Designing a nanobody against a Mesorhizobium YbjP/YqhG family protein

The surface this nanobody covers is mostly loops, with a little helix alongside. It belongs to a YbjP/YqhG family protein from Mesorhizobium, possibly one domain of it, and mixes acidic side chains with glycines and hydrophobic residues. Nothing here has been made or tested, so every structure and outcome is computed rather than measured.

Target: MKTLSGPLLALAALLSQPAWAGPAADAVGYFYAEGIGMEADESSRDRFTGPARAYLDASDRAFDEREEICLDFGLAVDGQDFDPTEIASTLELDEAANDGAAIVVARFTNFGQPREIEWTLVEENGAWKVADIANEAAGWRVSQFVCE

Starting nanobody: QVQLQESGGGLVQAGGSLRLSCAASGGSIKFMSMAWFRQAPGKAREFAAGINWDGDYTDYEDSVKGRFTISRDNAKNTMYLQMNSLKPEDTAVYYCAAPRTSFLWRNFGEKYFNYWGKGTQVTVSS

Here is the predicted structure of the unmutated complex.
């Protein structure tokens, strides 16, 4: 009598699994987990492209060369303060990707206040990079920022 | 570029006090959150105290709360740490730190700080 050699695969399929976030959502999720608060840091610069990278580069030059402040809040959290445990426990990422471009909407609470941040990404050389960030409810978008 | 220099360390008996200074040069700390970190022998460097750029928010590691007071004098481009009721466990090299970017975070994790002083030794004898 033959015995089935793979019963454990059928049991694993019965467990409820969370929805998989896409690769653009993973790139955004970094800034709500390991990279929280690190948008402007030099170690994160290669995660940015287009207008977002250009703005961050300009912000660095303004500070280094002129002691001028262009960026004075955290883009991912839309604030100067955050509770990383609350954000991690409430974060939802919704990805809409098409042909090397993506929009990712991050929804979370911070100090009990709901936030919704829109991330625009493009795929470059096999990596998803952030091209723009916005909070439409608060009325800002990085691609519209000016830093001389 | 901002350069940071600590001073005021030394040898003190338990129960004593020291005041550390962090003098900045080559740039202004006026718009920077600042912090003190400390590294005890054989341990990782850890947060001790932090202050935001205008001084209206401070935070302390639990073991120093109530004993240490962080302050700043932007006109003198200097940050301070008043350390009272010192314990042998407070023995460490103390570092002042500042971020490269200007935006303020109440989260004073080491990863947010780019400019570091060379450190000043504090030794608390029993």

Numbering runs sequentially along each chain and follows no antibody scheme. The binder reaches the target through F31 and M32 in its CDR1 loop and through residues 100 to 114 in CDR3. Each candidate is built from the running best and compared with it, and its substitutions carry forward only if it ranks higher.

What happens with R100→L/R106→D? These CDR3 arginines form salt bridges, R100 with the target's D64 and R106 with its D81.

Result: The candidate ranks far lower and has no reliable pose. Losing both positive charges and adding a negative one probably suits this acidic surface badly, though the two effects cannot be separated.

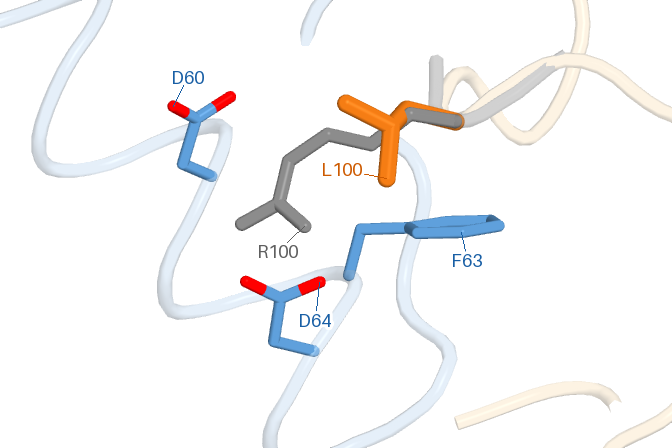
R100→L laid onto the earlier pose near D60, F63 and D64, with the old side chain gray, the new one orange and target residues blue. Only one of the repeated predictions is pictured each time, with dashes for its possible hydrogen bonds; the discussion ignores those that don't recur across predictions.

How does F31→L/Y112→L fare? The binder's F31 rests against target I69, while its Y112 hydrogen-bonds to the backbone of I36 and lies on G37 and M38.

Result: This is a poorer predicted binder, and its placement is uncertain. Leucine has neither a flat ring nor a hydroxyl, but either substitution could be responsible.

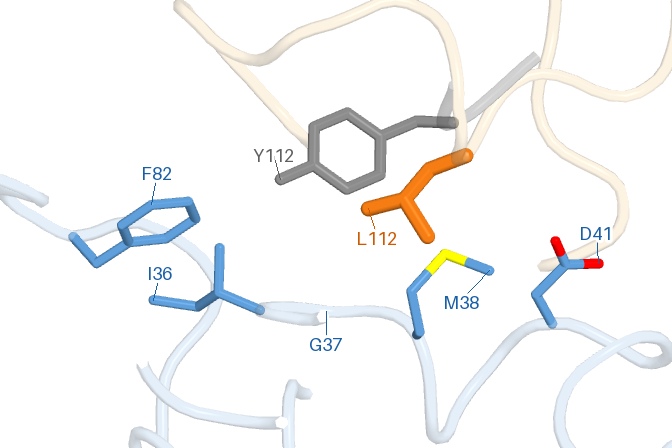
Y112→L with target I36, G37, M38, D41 and F82.

What about R100→L/Y112→R? This removes the arginine paired with target D64 and puts one in place of the tyrosine on I36, G37 and M38.

Result: The candidate is expected to be a much weaker binder, with no dependable pose. Net charge is unchanged, which suggests that particular side chains matter more than overall charge.

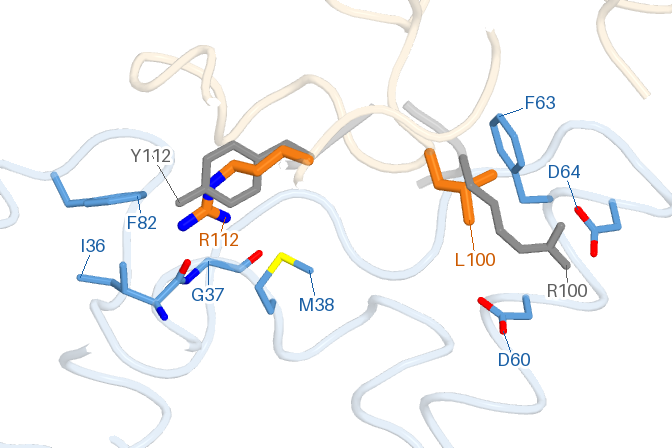
Y112→R and R100→L laid onto the earlier pose, with target I36, G37, M38, D60, F63, D64 and F82.

What does W105→F do? This CDR3 tryptophan touches the target's G37, G74, V77, Q80 and F82.

Result: It ranks lower, and the complex cannot be modelled with confidence. In this starting loop, the smaller ring may cover that patch less well.

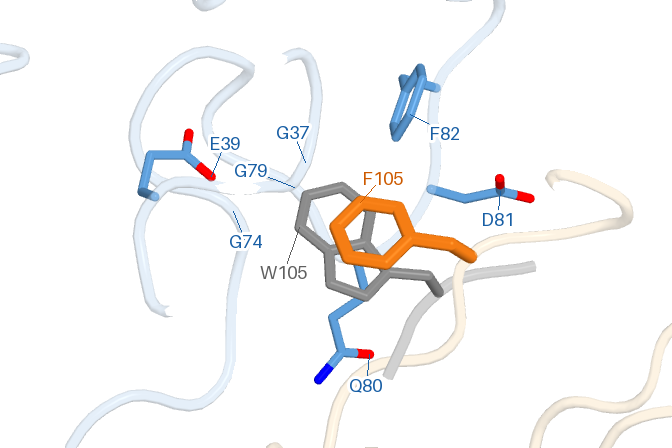
W105→F with target G37, E39, G74, G79, Q80, D81 and F82.

And F103→W? The binder's phenylalanine lies along the target loop at D72, F73 and G74.

Result: This better predicted binder becomes the running best. W103 keeps those neighbors and also reaches G37, Q80 and F82. Glycines leave the backbone exposed, and a broad, flat indole probably fits well against it.

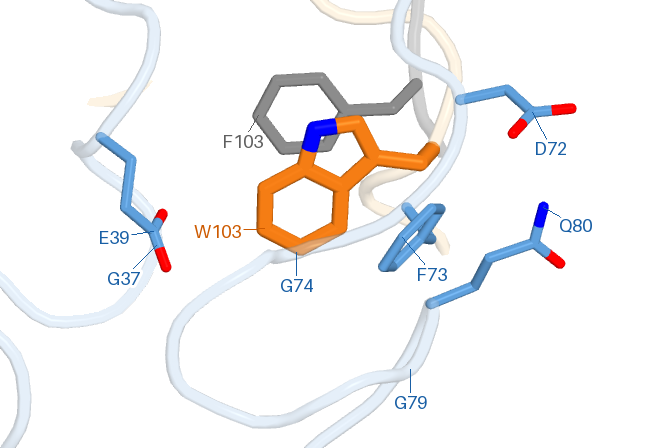
F103→W with target G37, E39, D72, F73, G74, G79 and Q80.

How does R100→A compare? In the running best, R100 forms salt bridges with both D60 and D64 on a target helix.

Result: It ranks far lower, with no trustworthy pose. Alanine has neither the charge nor the reach to meet those aspartates, so this lone substitution points to R100 as an anchor.

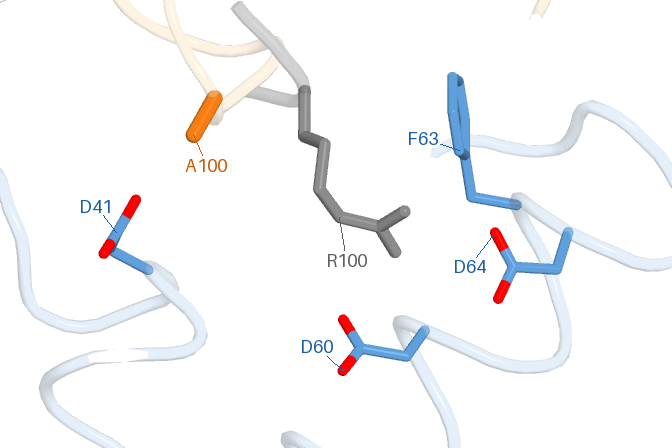
R100→A with target D41, D60, F63 and D64.

What comes of R106→S? The binder's R106 lies against target D81 and forms a salt bridge with it.

Result: The candidate is expected to be a stronger binder and is carried forward. S106 hydrogen-bonds to D81, and neighboring N107 gains a hydrogen bond to the backbone of target F82. A short polar side chain may let the loop settle closer, which would outweigh the lost salt bridge.

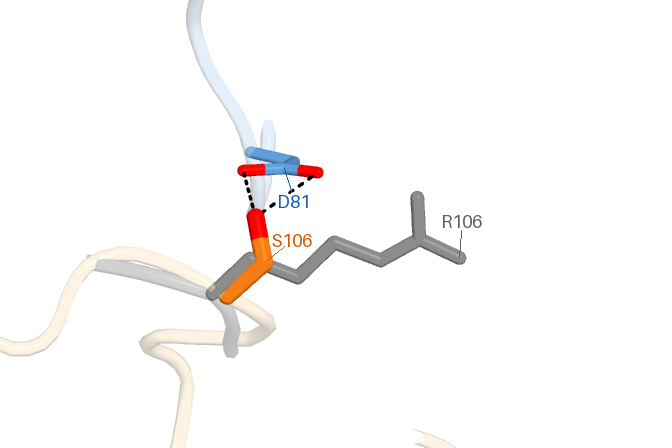
R106→S beside target D81.

What is the effect of K111→T? This CDR3 lysine hydrogen-bonds to the backbone of target E34 and leans on M38.

Result: Predicted binding is much weaker, and no clear pose emerges. Threonine can donate a hydrogen bond, but it is uncharged and probably too short to reach E34.

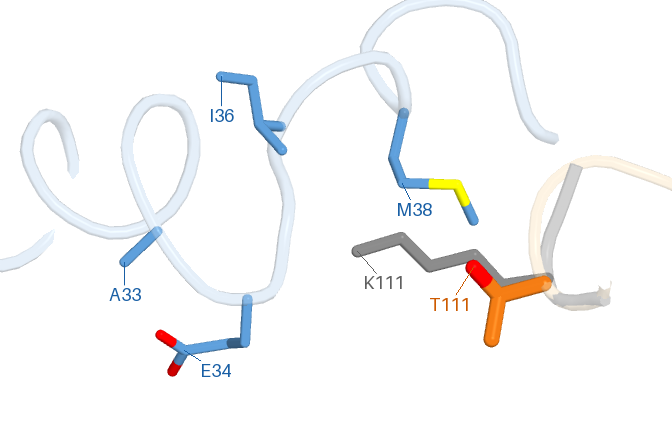
K111→T with target A33, E34, I36 and M38.

How about K111→Y? A larger, aromatic side chain replaces the same lysine beside target E34 and M38.

Result: This too ranks far lower and lacks a reliable pose. Size alone does not seem to be enough. The site probably favors lysine's combination of a slender, flexible chain and a charged tip.

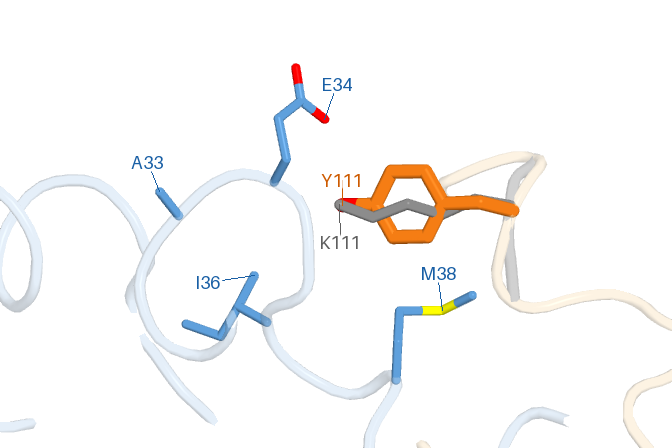
K111→Y laid onto the earlier pose, with target A33, E34, I36 and M38.

Where does Y112→Q land? The binder's tyrosine still bonds to the target's I36 backbone and covers G37 and M38.

Result: It is a far poorer predicted binder, with an uncertain placement. Glutamine can form hydrogen bonds but has no ring to lay over the loop. Tyrosine likely suits the site by doing both, which also fits the earlier candidates with leucine and arginine here.

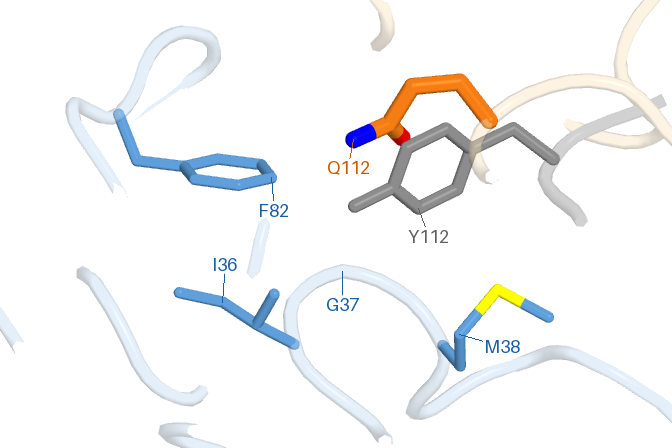
Y112→Q with target I36, G37, M38 and F82.

What follows from R100→E? This reverses the charge of the residue paired with target D60 and D64.

Result: The candidate ranks far lower, and the pose shifts. E100 touches target D41 and hydrogen-bonds to the E42 backbone, close to the negative charges of both. The binder also loses the contacts of K111 with M38 and Y112 with G37, along with N114's hydrogen bond to D41. Charge repulsion probably unsettles the wider interface.

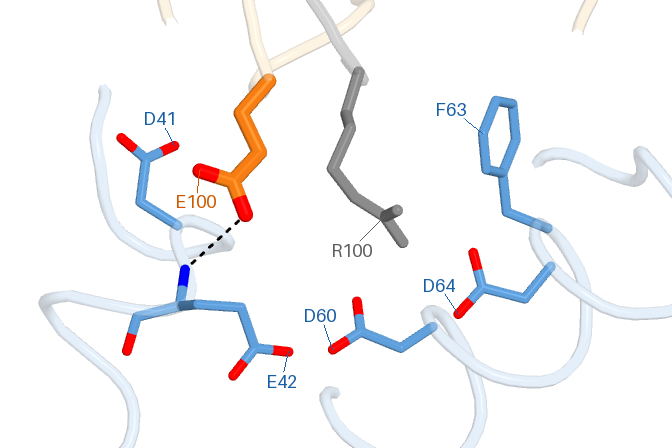
R100→E with target D41, E42, D60, F63 and D64.

What does N107→H bring? This CDR3 asparagine hydrogen-bonds to target D81 and the F82 backbone, and also rests against F82.

Result: It ranks higher and becomes the running best. H107 keeps all of these contacts and extends to P84, while the binder's W103 now touches G79. Histidine seems to preserve the polar bonding while adding a ring that can sit against proline.

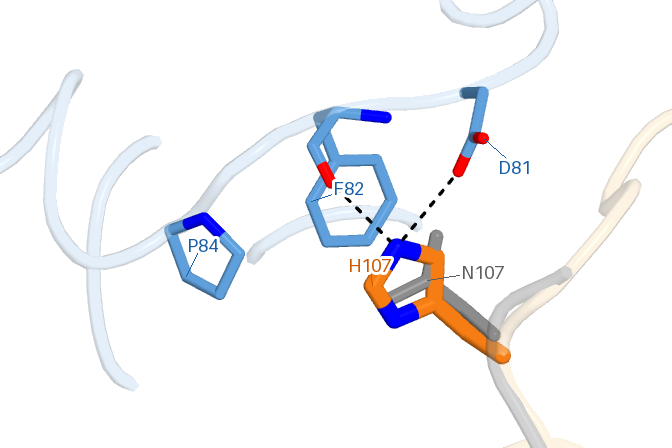
N107→H with target D81, F82 and P84.

How does F31→T/W105→R turn out? The binder's F31 touches target I69. W105 has different neighbors by now, lying against D81 while its backbone hydrogen-bonds to that of Q80.

Result: The pair makes a better predicted binder, and both substitutions are kept. T31 still touches I69, and R105 holds the backbone bond but gives up the D81 contact. The contacts do not explain the gain. Added positive charge near an acidic surface may help, but neither substitution can be credited alone.

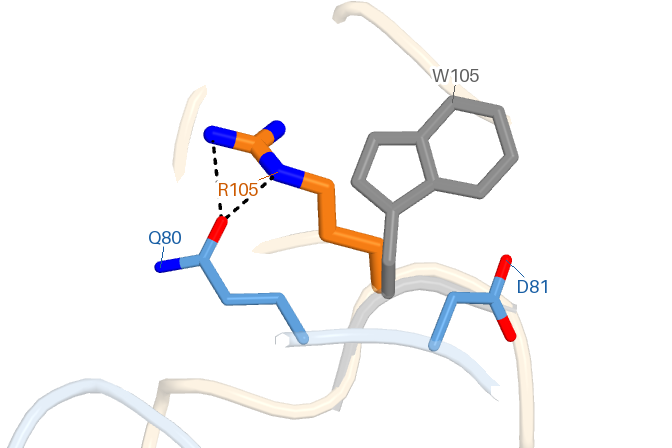
W105→R with target Q80 and D81.

What happens with S102→R? This CDR3 serine touched target F63 and I69 at the start, but has no consistent contact in the running best.

Result: The candidate is expected to be a weaker binder, even though R102 reaches F63 and I69. Placing a bulky charged group against hydrophobic residues may cost more than the contact returns.

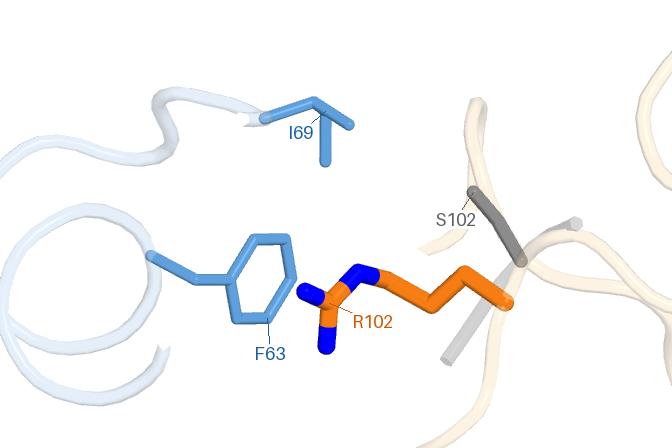
S102→R with target F63 and I69.

And R100→Q? A neutral polar side chain takes the place of the arginine bridging target D60 and D64.

Result: It ranks lower. Q100 hydrogen-bonds to D60, but the salt bridges are gone. Together with the other substitutions here, this suggests that a hydrogen bond only partly replaces a positive charge.

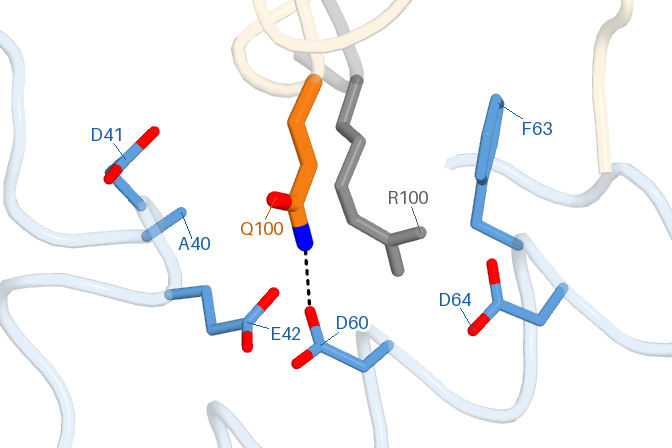
R100→Q with target A40, D41, E42, D60, F63 and D64.

How does H107→I fare? The binder's histidine bonds to target D81 and the F82 backbone, and lies against F82 and P84.

Result: This is a poorer predicted binder. I107 keeps only the nonpolar contact with F82, and a new contact between R100 and target D60 does not make up the difference. The likely reason is that isoleucine's side chain cannot form the hydrogen bonds that both asparagine and histidine supply.

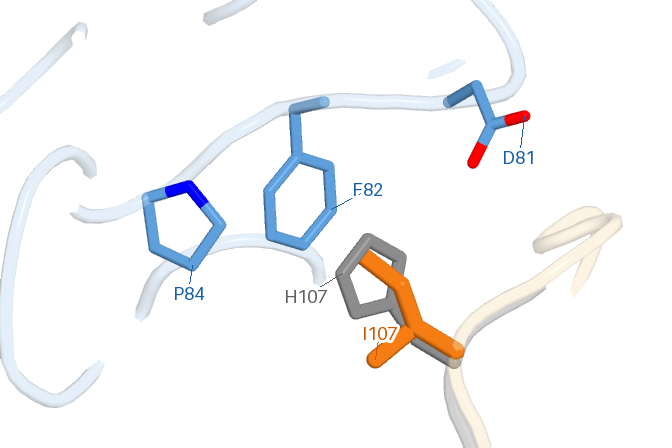
H107→I with target D81, F82 and P84.

What does R105→N do? The binder's arginine meets the target through a backbone-to-backbone hydrogen bond with Q80.

Result: It ranks lower, although N105 keeps that bond and also touches D81. The contacts give no clear reason, but losing a positive charge near the target's acidic residues could contribute.

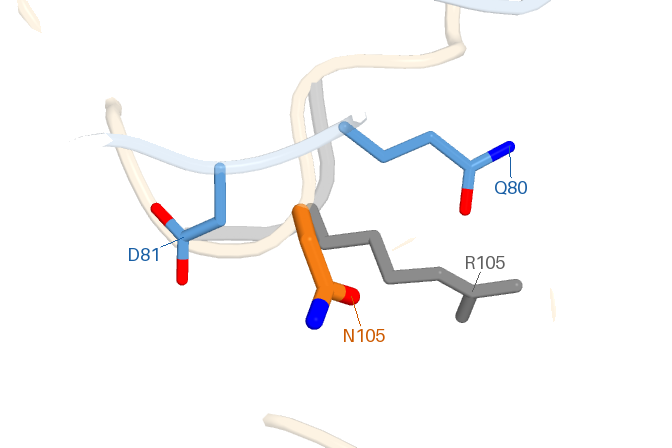
R105→N with target Q80 and D81.

The best design overall carries F31→T/F103→W/W105→R/R106→S/N107→H. It ranks far higher than the starting nanobody, and its interface is modelled with confidence.

Final nanobody: QVQLQESGGGLVQAGGSLRLSCAASGGSIKTMSMAWFRQAPGKAREFAAGINWDGDYTDYEDSVKGRFTISRDNAKNTMYLQMNSLKPEDTAVYYCAAPRTSWLRSHFGEKYFNYWGKGTQVTVSS

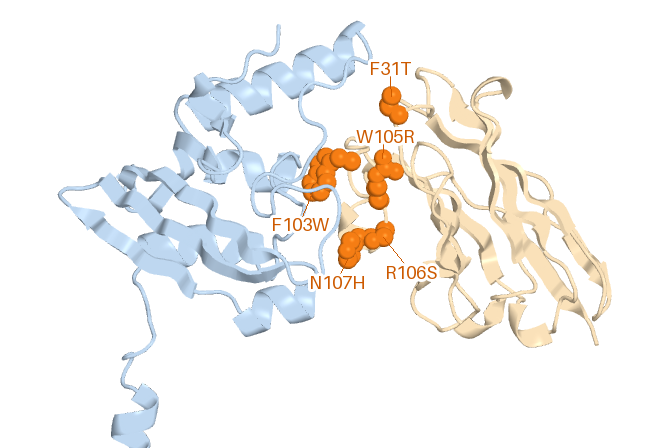
The final complex, with the target pale blue, the binder pale orange and the side chains that differ from the start as orange spheres.

For this target, the predictions favor a CDR3 held by arginine at 100, facing target D60 and D64, by lysine at 111, reaching E34 and M38, and by tyrosine at 112, spanning I36 to M38. They also favor a broad tryptophan at 103 over the target's glycine-rich loops, a small hydrogen-bonding serine at 106 beside D81, and a polar ring, histidine, at 107 against D81, F82 and P84. Arginine is preferred to asparagine at 105, though its modelled contact is through the backbone, and threonine at 31 is supported only in combination with it. The binder's M32 on F63, L104 on F82 and N114 on D41 complete the interface, but no candidate varies them.

The predictions argue against removing or reversing the charge at 100, swapping out the lysine at 111 or the tyrosine at 112, and putting a purely hydrophobic side chain at 107. They also discourage adding arginine simply because the target is acidic: it is favored between the aspartates of the helix, but serine ranks higher at both 102 and 106.